# Reading a nanobody interface, mutation by mutation

Our target was an HPt domain-containing protein from Endozoicomonas.

Target sequence: MIDLGNLQQLTEGDAPLMKTLLDEFLNTTEEDLKCLDTAVEHEKSSEIASLAHRIKGSSMIVGASQLIQLTTELEEAGKQAENDKFSALLSDIRKCYNGVSEAIRNL

Starting nanobody, numbered sequentially rather than by an antibody scheme: QLQLVESGGGLVQAGGSLRLSCTASGSTFWMGWFRQGPGKEREFVASINSVGESIYYVDSVKGRFTISRDNAKNTLYLQMNSLKSEDTAVYYCAAVTIFDAQLSLHWGKGTRVTVSS

This is the structural model for those sequences.
């Protein structure tokens, strides 16, 4: 689920600006998720925390509160080197992102 | 505090060209160009994503304007060709930053472009 209220306020309802910001979110998050897959495979905990932090930050653009919550959890797990949590959290993040990206594409 | 400094505006005859630059004082999530003509509301002109692959233009400038960026210099460019009198406006650089989970939209002071016939 997404909430475009912050984006609408930020852009003052400018549709072209909203479209380009939504596209930027999809592009950067898809790239970060690819990097995150590799980092989880190699258990690079500090890199996982950094990537989770980036995805969390960009998720603010689309008001994706569940994605923000999950990436906060992964960021903390990465800081604490809780390796046993990485795969499950990444799986949950990808499921959440798939729903978010589908919602954006149906706008 | 992010600062955006535009340059490259000026007076040019119809059919002429100008190149605008915008330098950001730090990292940005998104950058783009807007303009505000006399008596008009500010309108989107062009943007380019952070990797340079997705480019958007307002219809009235397609084929005439080219946006580009140099990420090493935090600099955004707008090459404006085949200028028309309706392109007369103050051109603003805009950027979005993400700081401590907060989004902020930043505007430069603008650079004036005047297209004379």
């Amino acid at each position: 689920m997404i909430d475009l209220g912050n984006l609408q306020q930020l852009t003052e309802g400018d549709a072209p600006l909203m479209k380009t910001l939504l596209d930027e979110f999809l592009n950067t998050t898809e790239e970060d998720l690819k990097c995150l897959d590799t980092a989880v495979e190699h258990e690079k905990s500090s890199e996982i925390a950094s990537l989770a932090h980036r995805i969390k930050g960009s998720s603010m653009i689309v008001g994706a509160s569940q994605l923000i919550q999950l990436t906060t959890e992964l960021e903390e797990a990465g800081k604490q080197a809780e390796n046993d949590k990485f795969s499950a959290l990444l799986s949950d993040i990808r499921k959440c992102y798939n729903g978010v990206s589908e919602a954006i594409r149906n706008l | 505090q992010l600062q955006l400094v535009e340059s490259g505006g000026g007076l040019v005859q119809a059919g002429g060209s100008l190149r605008l630059s915008c330098t950001a004082s730090g990292s940005t999530f998104w950058m783009g160009w807007f303009r505000q003509g006399p008596g008009k509301e500010r309108e989107f002109v062009a943007s380019i994503n952070s990797v340079g692959e997705s480019i958007y233009y307002v219809d009235s400038v397609k084929g005439r304007f080219t946006i580009s960026r140099d990420n090493a210099k935090n600099t955004l460019y707008l090459q404006m060709n085949s200028l028309k009198s309706e392109d007369t406006a103050v051109y603003y650089c805009a950027a979005v930053t993400i700081f401590d989970a907060q989004l902020s939209l930043h505007w430069g002071k603008g650079t004036r472009v005047t297209v004379s016939s």

Every structure and every effect on binding described here came from computer prediction, not from measurement at the bench.

## Round 1: Trp30Ala and Ala101Leu

Let's begin with a pair of mutations in the nanobody. Trp30Ala removed a large ring that lay against the target's Leu17, Thr20 and Leu21 and hydrogen-bonded to Thr20. Ala101Leu enlarged a side chain touching the target's Met60.

The pair ranked higher and became our baseline, the design on which the next mutations were made. Ala30 kept Leu21 and formed a backbone hydrogen bond with the target's Glu24, while Leu101 reached Lys56 as well as Met60. Leucine's longer nonpolar reach may have helped, but we cannot divide the credit.

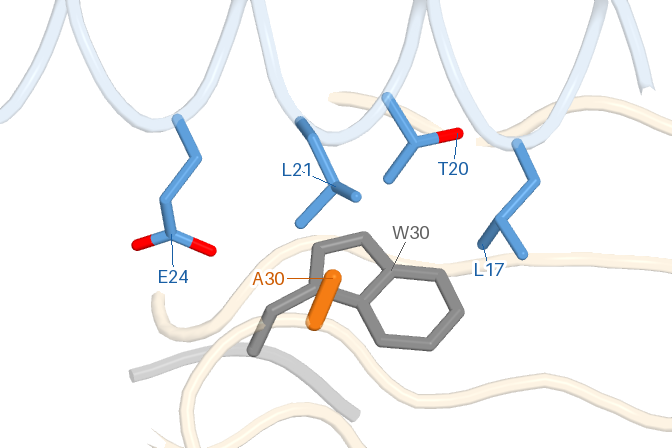
Trp30Ala, with the old side chain in gray, the new one in orange, and target residues Leu17, Thr20, Leu21 and Glu24 in blue. Here and below, any dashes link polar atoms that lie close in one sampled model; some don't hold up in repeat predictions, and the text doesn't count them.

## Round 2: Glu53Thr and Ser54Tyr

Glu53Thr changed a residue that only grazed the target's Asn27, and Ser54Tyr replaced a serine hydrogen-bonded to its Asp23.

This variant was expected to be a weaker binder, so the baseline stayed. Thr53 still just brushed Asn27, and Tyr54 leaned on Asp23 without the hydrogen bond. That loss may have outweighed a new salt bridge between the nanobody's Arg42 and the target's Glu12.

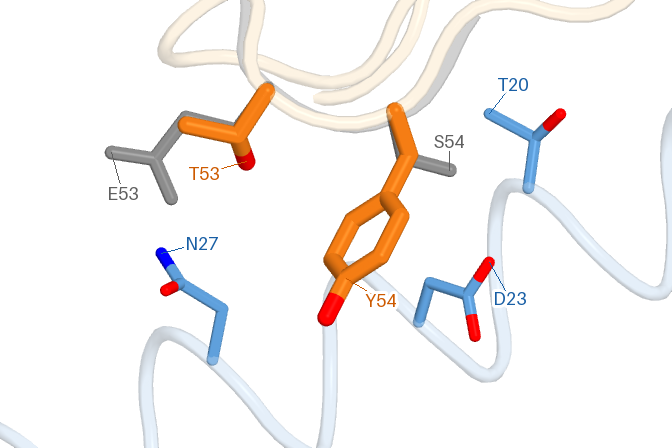
Ser54Tyr and Glu53Thr beside target residues Thr20, Asp23 and Asn27.

## Round 3: Val51Ser

Val51Ser put a small polar side chain in place of a greasy one that had no lasting contact with the target.

It ranked higher and was carried forward. The serine made no lasting contact either, so the contacts leave this gain unexplained.

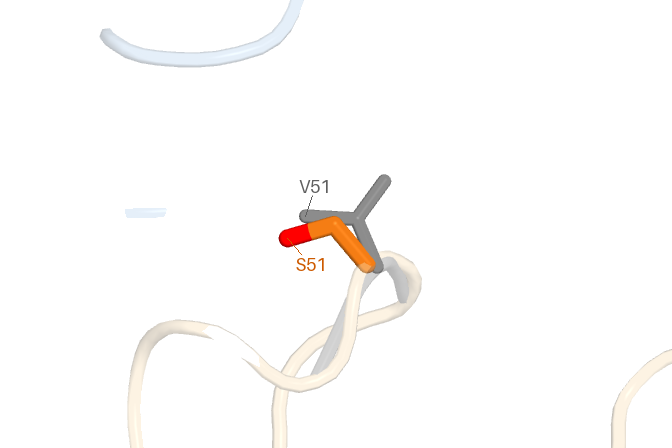
Val51Ser, with no target residue near enough to be drawn.

## Round 4: Ile98Leu

Now consider a change of shape alone. Ile98Leu moved the branch in a side chain resting on the target's Gly57 and Ile61.

The ranking hardly moved, and the baseline kept isoleucine. Leu98 held Gly57 but let go of Ile61, which the nanobody's Phe29 picked up, perhaps in compensation.

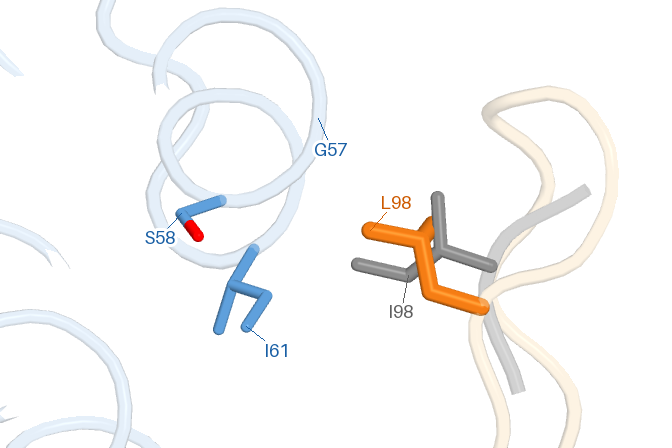
Ile98Leu beside target residues Gly57, Ser58 and Ile61.

## Round 5: Ala30Trp and Glu53Thr

Ala30Trp returned tryptophan to where alanine touched the target's Leu21 and made a backbone hydrogen bond with Glu24. With it came Glu53Thr, at the residue skimming the target's Asn27.

The result was expected to be a far stronger binder and became the baseline. Trp30 again covered Leu17, Thr20 and Leu21 and hydrogen-bonded to Thr20, while Thr53 had no steady partner. The nanobody's Phe29 also gained the target's Leu21, Ser58 and Ile61. Tryptophan's broad ring and hydrogen-bond donor plausibly suit this patch of leucines and threonine, though the mutation was not tested alone.

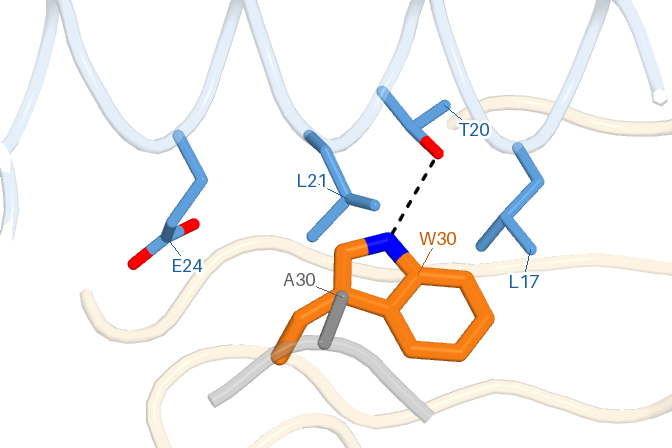
Ala30Trp against target residues Leu17, Thr20, Leu21 and Glu24.

## Round 6: Phe29Asn and Leu103Phe

Phe29Asn swapped a ring nestled among the target's Leu21, Glu24, Phe25, Ser58 and Ile61 for a small amide. Leu103Phe enlarged a residue lying on the target's Leu10, Met60 and Ile61.

Together they ranked far lower and were dropped. The nanobody could no longer be placed reliably on the target. Either losing the ring at 29 or adding bulk at 103 could have been responsible.

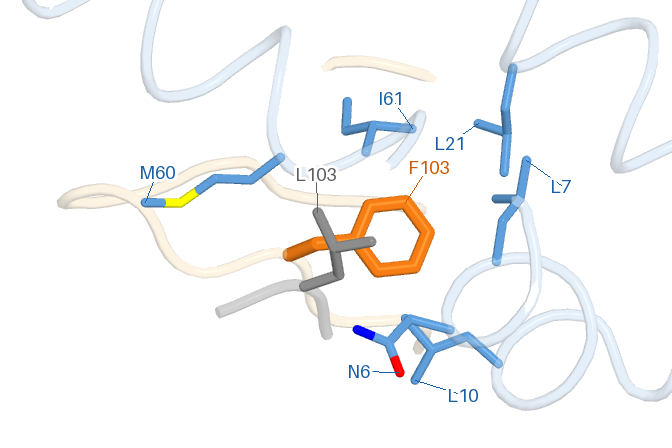
Leu103Phe among target residues including Leu10, Met60 and Ile61.

## Round 7: Phe29Tyr

What about just adding a hydroxyl? Phe29Tyr did that to the ring seated against the target's Leu21, Glu24, Phe25, Ser58 and Ile61.

The prediction was for a weaker binder, and phenylalanine stayed. Tyr29 gained a hydrogen bond to the target's Thr28 but lost touch with Phe25. Burying a hydroxyl means stripping away its water, and the new bond may not have repaid that cost.

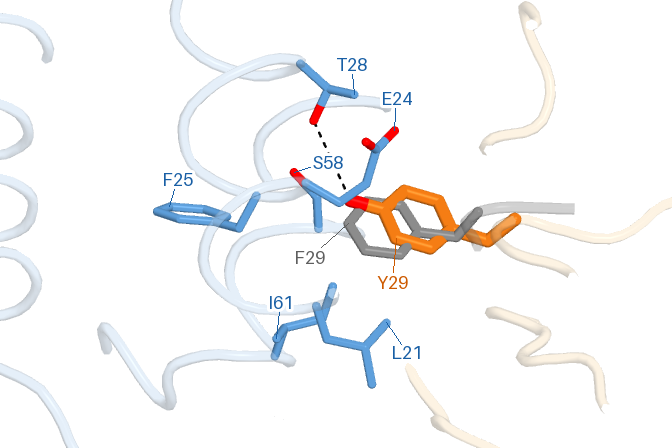
Phe29Tyr among target residues Leu21, Glu24, Phe25, Thr28, Ser58 and Ile61.

## Round 8: Leu103Pro

Leu103Pro placed a rigid ring where leucine met the target's Leu10, Met60 and Ile61.

It ranked about level with the baseline and was not adopted. Proline kept the same partners, although the nanobody's Val96 and Leu105 lost Leu10, and Leu105 now met the target's Leu17. Apparently this spot could accept another nonpolar shape.

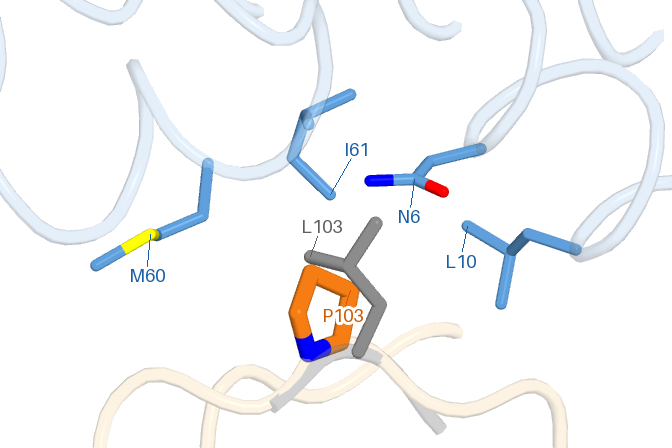
Leu103Pro beside target residues Asn6, Leu10, Met60 and Ile61.

## Round 9: Ser50Asp and Ser104Ala

Ser50Asp altered a serine that held the target's Glu24 through backbone and side-chain hydrogen bonds. Ser104Ala trimmed one in only faint contact with the target's Leu10.

This pair was expected to be a much weaker binder and was discarded. No dependable binding arrangement emerged. We might suspect repulsion between aspartate and Glu24, both negatively charged, but that is inference.

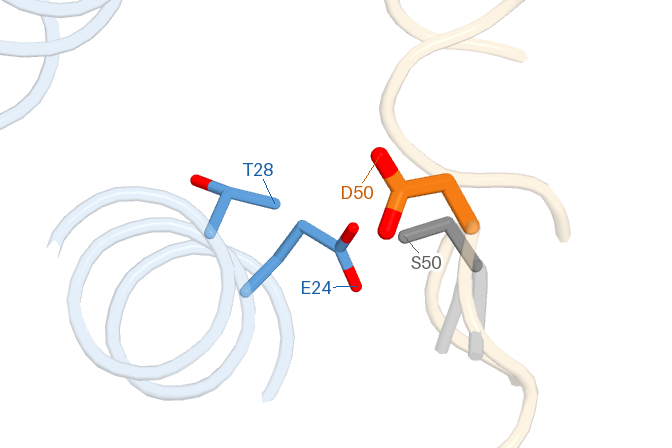
Ser50Asp, with the variant laid onto the earlier design's pose, near target residues Glu24 and Thr28.

## Round 10: Phe29Leu and Thr53Ser

Phe29Leu offered a smaller, nonaromatic side chain to the target's patch around Leu21, Phe25 and Ile61. Thr53Ser changed a residue without a regular partner.

The variant ranked far below the baseline, which stood. Its position on the target was too uncertain to read contacts from. Possibly leucine could not fill the space that the flat ring had occupied.

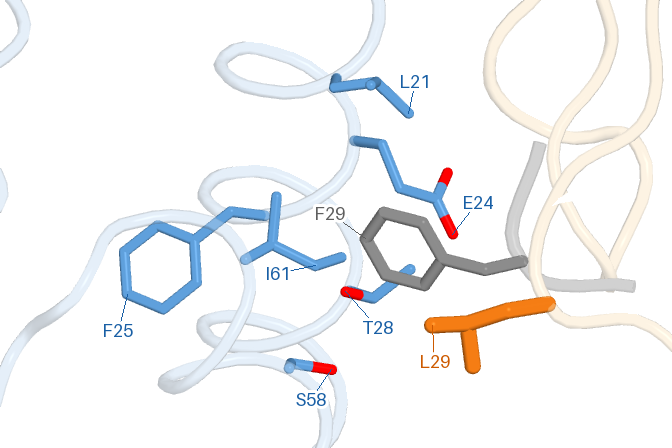
Phe29Leu among target residues including Leu21, Phe25 and Ile61.

## Round 11: Ser50His and Leu105Ser

Ser50His put a ring in place of the serine bonded to the target's Glu24. Leu105Ser made a residue on the target's Leu10 small and polar.

A far weaker binder was predicted, and neither mutation was kept. With no trustworthy complex to inspect, we are left with crowding near Glu24, lost cover on Leu10, or both as possible causes.

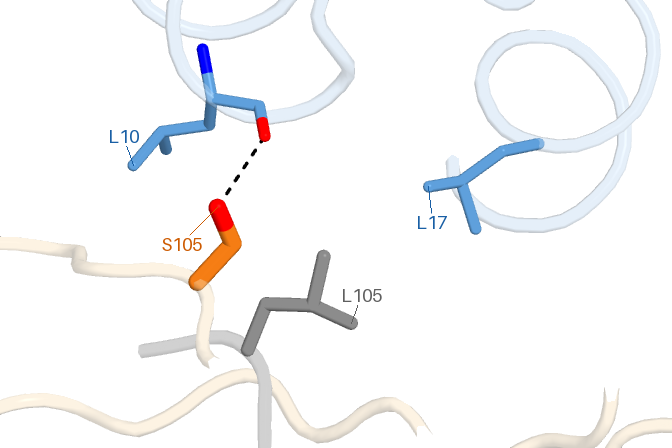
Leu105Ser near target residues Leu10 and Leu17.

## Round 12: Val96Gly

Val96Gly removed the side chain that spanned the target's Leu10 and Leu21.

On its own, this mutation ranked far lower and was set aside. The prediction no longer settled on a clear complex. Glycine probably left a hollow between those leucines, and it may also have loosened the nanobody's backbone.

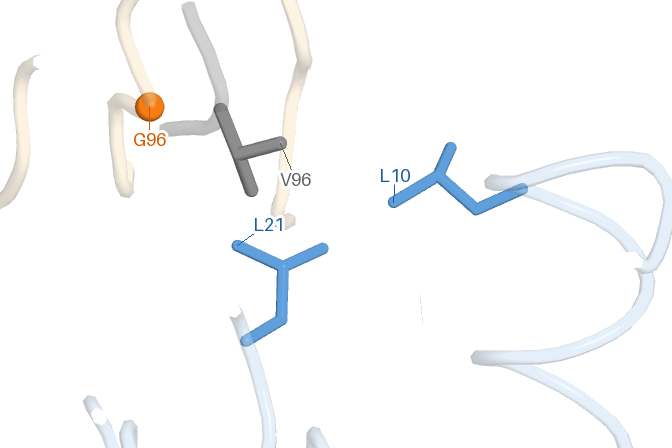
Val96Gly beside target residues Leu10 and Leu21.

## Round 13: Ser54Gln and Tyr56Trp

Ser54Gln lengthened a residue that by now only brushed the target's Asp23 and Asn27. Tyr56Trp widened a ring lying along the target's Pro16, Lys19 and Thr20.

The design was expected to be a much weaker binder, leaving the baseline unchanged. Gln54 stayed marginal, and Trp56 retained only Thr20. Elsewhere, the nanobody's Phe44, Leu101 and Leu103 lost the target's Leu17, Met60 and Leu10, respectively. The added bulk may have nudged the whole nanobody out of its fit.

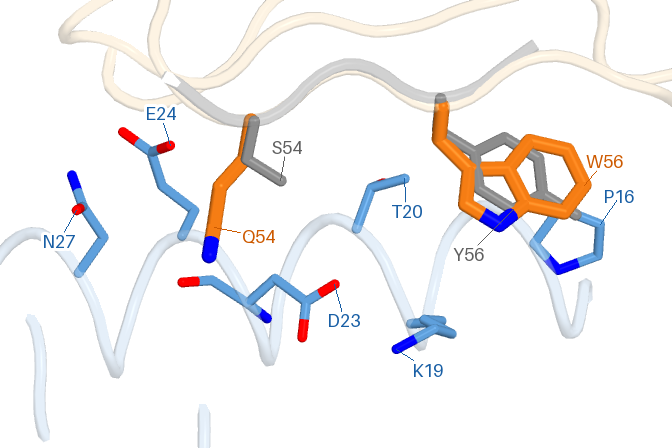
Tyr56Trp and Ser54Gln along target residues Pro16, Lys19, Thr20, Asp23, Glu24 and Asn27.

## Round 14: Leu103Phe

Here Leu103Phe came by itself, again at the leucine touching the target's Leu10, Met60 and Ile61.

Predicted binding was essentially unchanged, and leucine remained. Phe103 kept those partners and added the target's Ser58. Now think back to round 6: since this mutation was tolerated alone, Phe29Asn was the likelier cause of that fall.

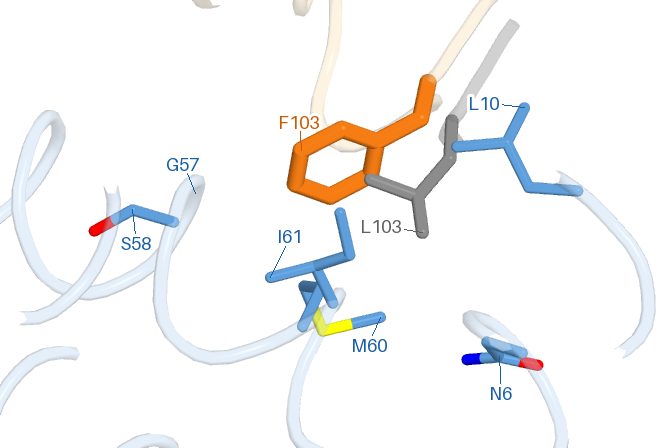
Leu103Phe beside target residues Asn6, Leu10, Gly57, Ser58, Met60 and Ile61.

## Round 15: Trp30Ala and Ser50Thr

Trp30Ala once more took the ring off the target's Leu17, Thr20 and Leu21, while Ser50Thr added a methyl group to the serine bonded to its Glu24.

The combination ranked far lower and was not retained. Thr50 preserved the hydrogen bonds. Ala30, however, had only Leu21 and a backbone bond with Glu24, and the nanobody's Phe29 lost the target's Leu21 and Ser58. This nearly reversed round 5, suggesting that tryptophan helps seat its neighbor and that round 1 improved despite the alanine. A cost from threonine remains possible.

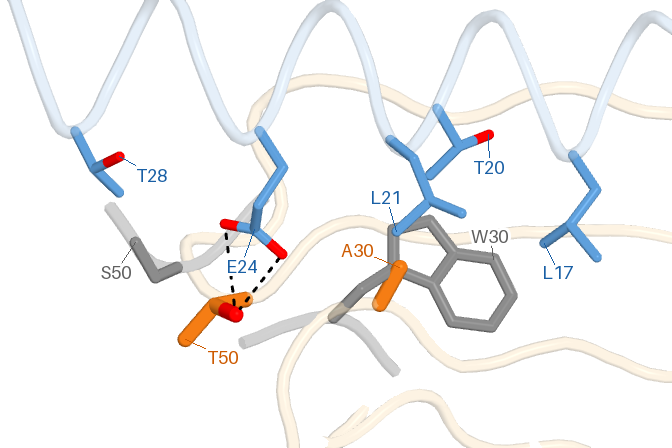
Trp30Ala and Ser50Thr with target residues Leu17, Thr20, Leu21, Glu24 and Thr28.

## Round 16: Ser50Glu and Leu105Trp

Ser50Glu replaced the hydrogen-bonding partner of the target's Glu24 with another glutamate. Leu105Trp set a bulky ring where leucine touched the target's Leu10.

The expectation was a far weaker binder, so the baseline held. No convincing placement was found. Like charges may have repelled, or the tryptophan may not have fitted.

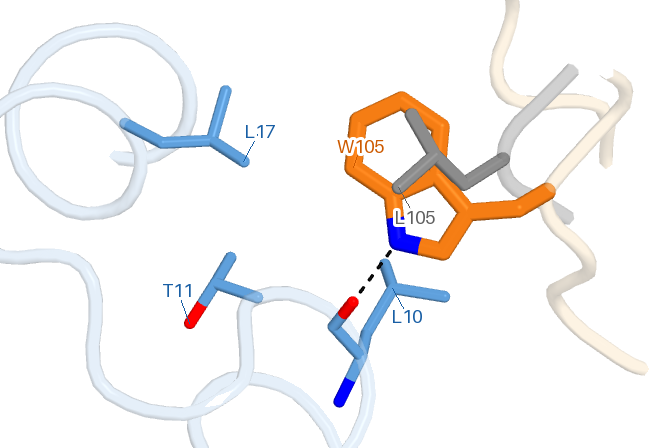
Leu105Trp near target residues Leu10, Thr11 and Leu17.

## Round 17: Trp30Leu and Ser104Tyr

Trp30Leu shrank the residue covering the target's Leu17, Thr20 and Leu21, and Ser104Tyr enlarged one at the fringe of its Leu10.

This variant ranked much lower and went no further. Its binding geometry was unresolved. Leucine has less surface than tryptophan and no side-chain donor for Thr20, which could explain the drop, though the tyrosine might also have interfered.

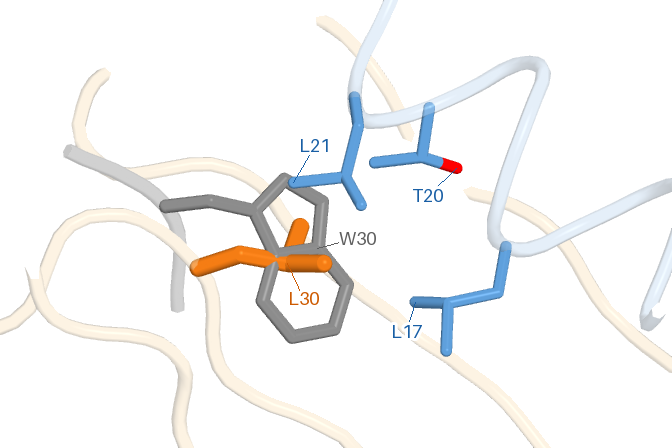
Trp30Leu against target residues Leu17, Thr20 and Leu21.

## Round 18: Ser54Thr

Ser54Thr added a branch to the serine lightly touching the target's Asp23 and Asn27.

It was expected to be a weaker binder, and serine stayed. Thr54 had no persistent contact, while the nanobody's Tyr56 gained a hydrogen bond to Asp23 but left the target's Pro16. The nanobody's Phe44 also lost the target's Leu17. Perhaps even this little extra bulk disturbed the surrounding packing.

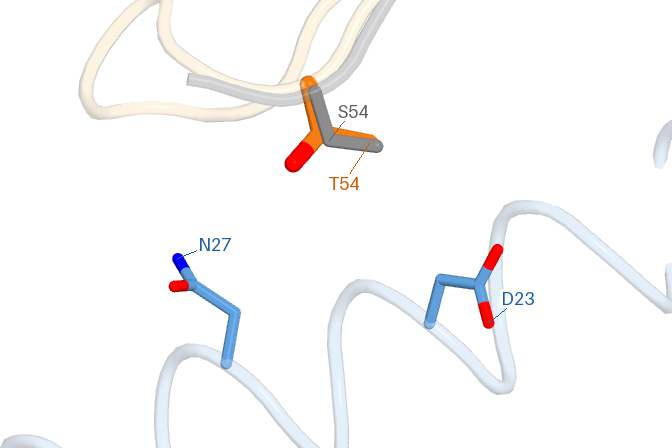
Ser54Thr near target residues Asp23 and Asn27.

## Round 19: Phe29Ile and Leu101Gly

Phe29Ile put a branched chain in place of the ring among the target's Leu21, Glu24, Phe25, Ser58 and Ile61. Leu101Gly removed the side chain lying across its Lys56 and Met60.

The pair ranked far lower and was left behind. The modelled complex was too doubtful to interpret, but both mutations removed nonpolar surface, and either could have mattered.

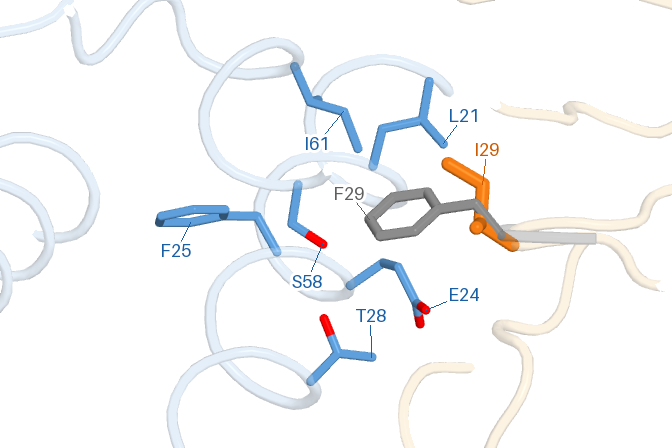
Phe29Ile among target residues including Leu21, Phe25 and Ile61.

## The overall best design

So where did we end up? The baseline from round 5 ranked highest and was expected to be a far stronger binder than the start. It differed from the start by Val51Ser, Glu53Thr and Ala101Leu, with Trp30 back in place.

Final sequence: QLQLVESGGGLVQAGGSLRLSCTASGSTFWMGWFRQGPGKEREFVASINSSGTSIYYVDSVKGRFTISRDNAKNTLYLQMNSLKSEDTAVYYCAAVTIFDLQLSLHWGKGTRVTVSS

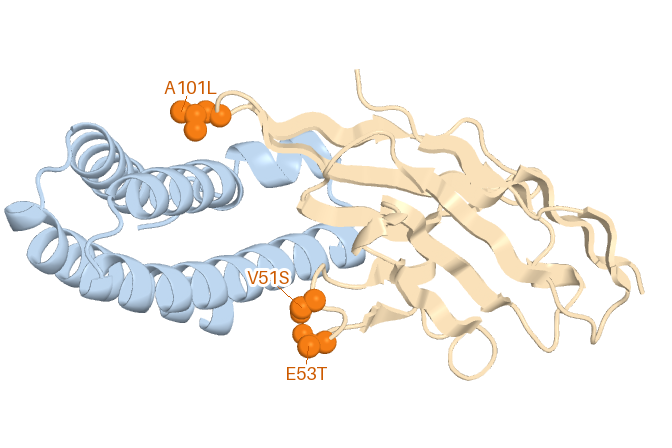
The whole final complex, with the target in pale blue, the nanobody in pale orange, and side chains that differ from the start as orange spheres.

## What this target wants from a binder

Above all, the predictions favor close nonpolar packing on the target's helices. They favor phenylalanine at binder position 29, against the target's Leu21, Phe25 and Ile61, and tryptophan at 30, over its Leu17, Thr20 and Leu21. Valine at 96 continues that surface toward the target's Leu10.

Around this core, the best design had leucine at 101, on the target's Lys56 and Met60, leucine at 105, on its Leu10, and tyrosine at 56, along its Pro16, Lys19 and Thr20. The binder's Ser50 supplied a small, neutral hydrogen-bonding partner for the target's Glu24. These positions changed only in paired mutations, so their individual importance is less certain. There was latitude at 98, which accepted leucine, and at 103, which accepted proline or phenylalanine. Off the contact surface, serine was preferred to valine at 51.

The predictions argue against a hydroxyl on the ring at 29, glycine at 96 and enlarging the serine at 54. More tentatively, they discourage losing the rings at 29 or 30 and placing negative charge or bulk opposite the target's Glu24. And remember rounds 7 and 18: a design could gain a hydrogen bond, give up some packing, and rank lower.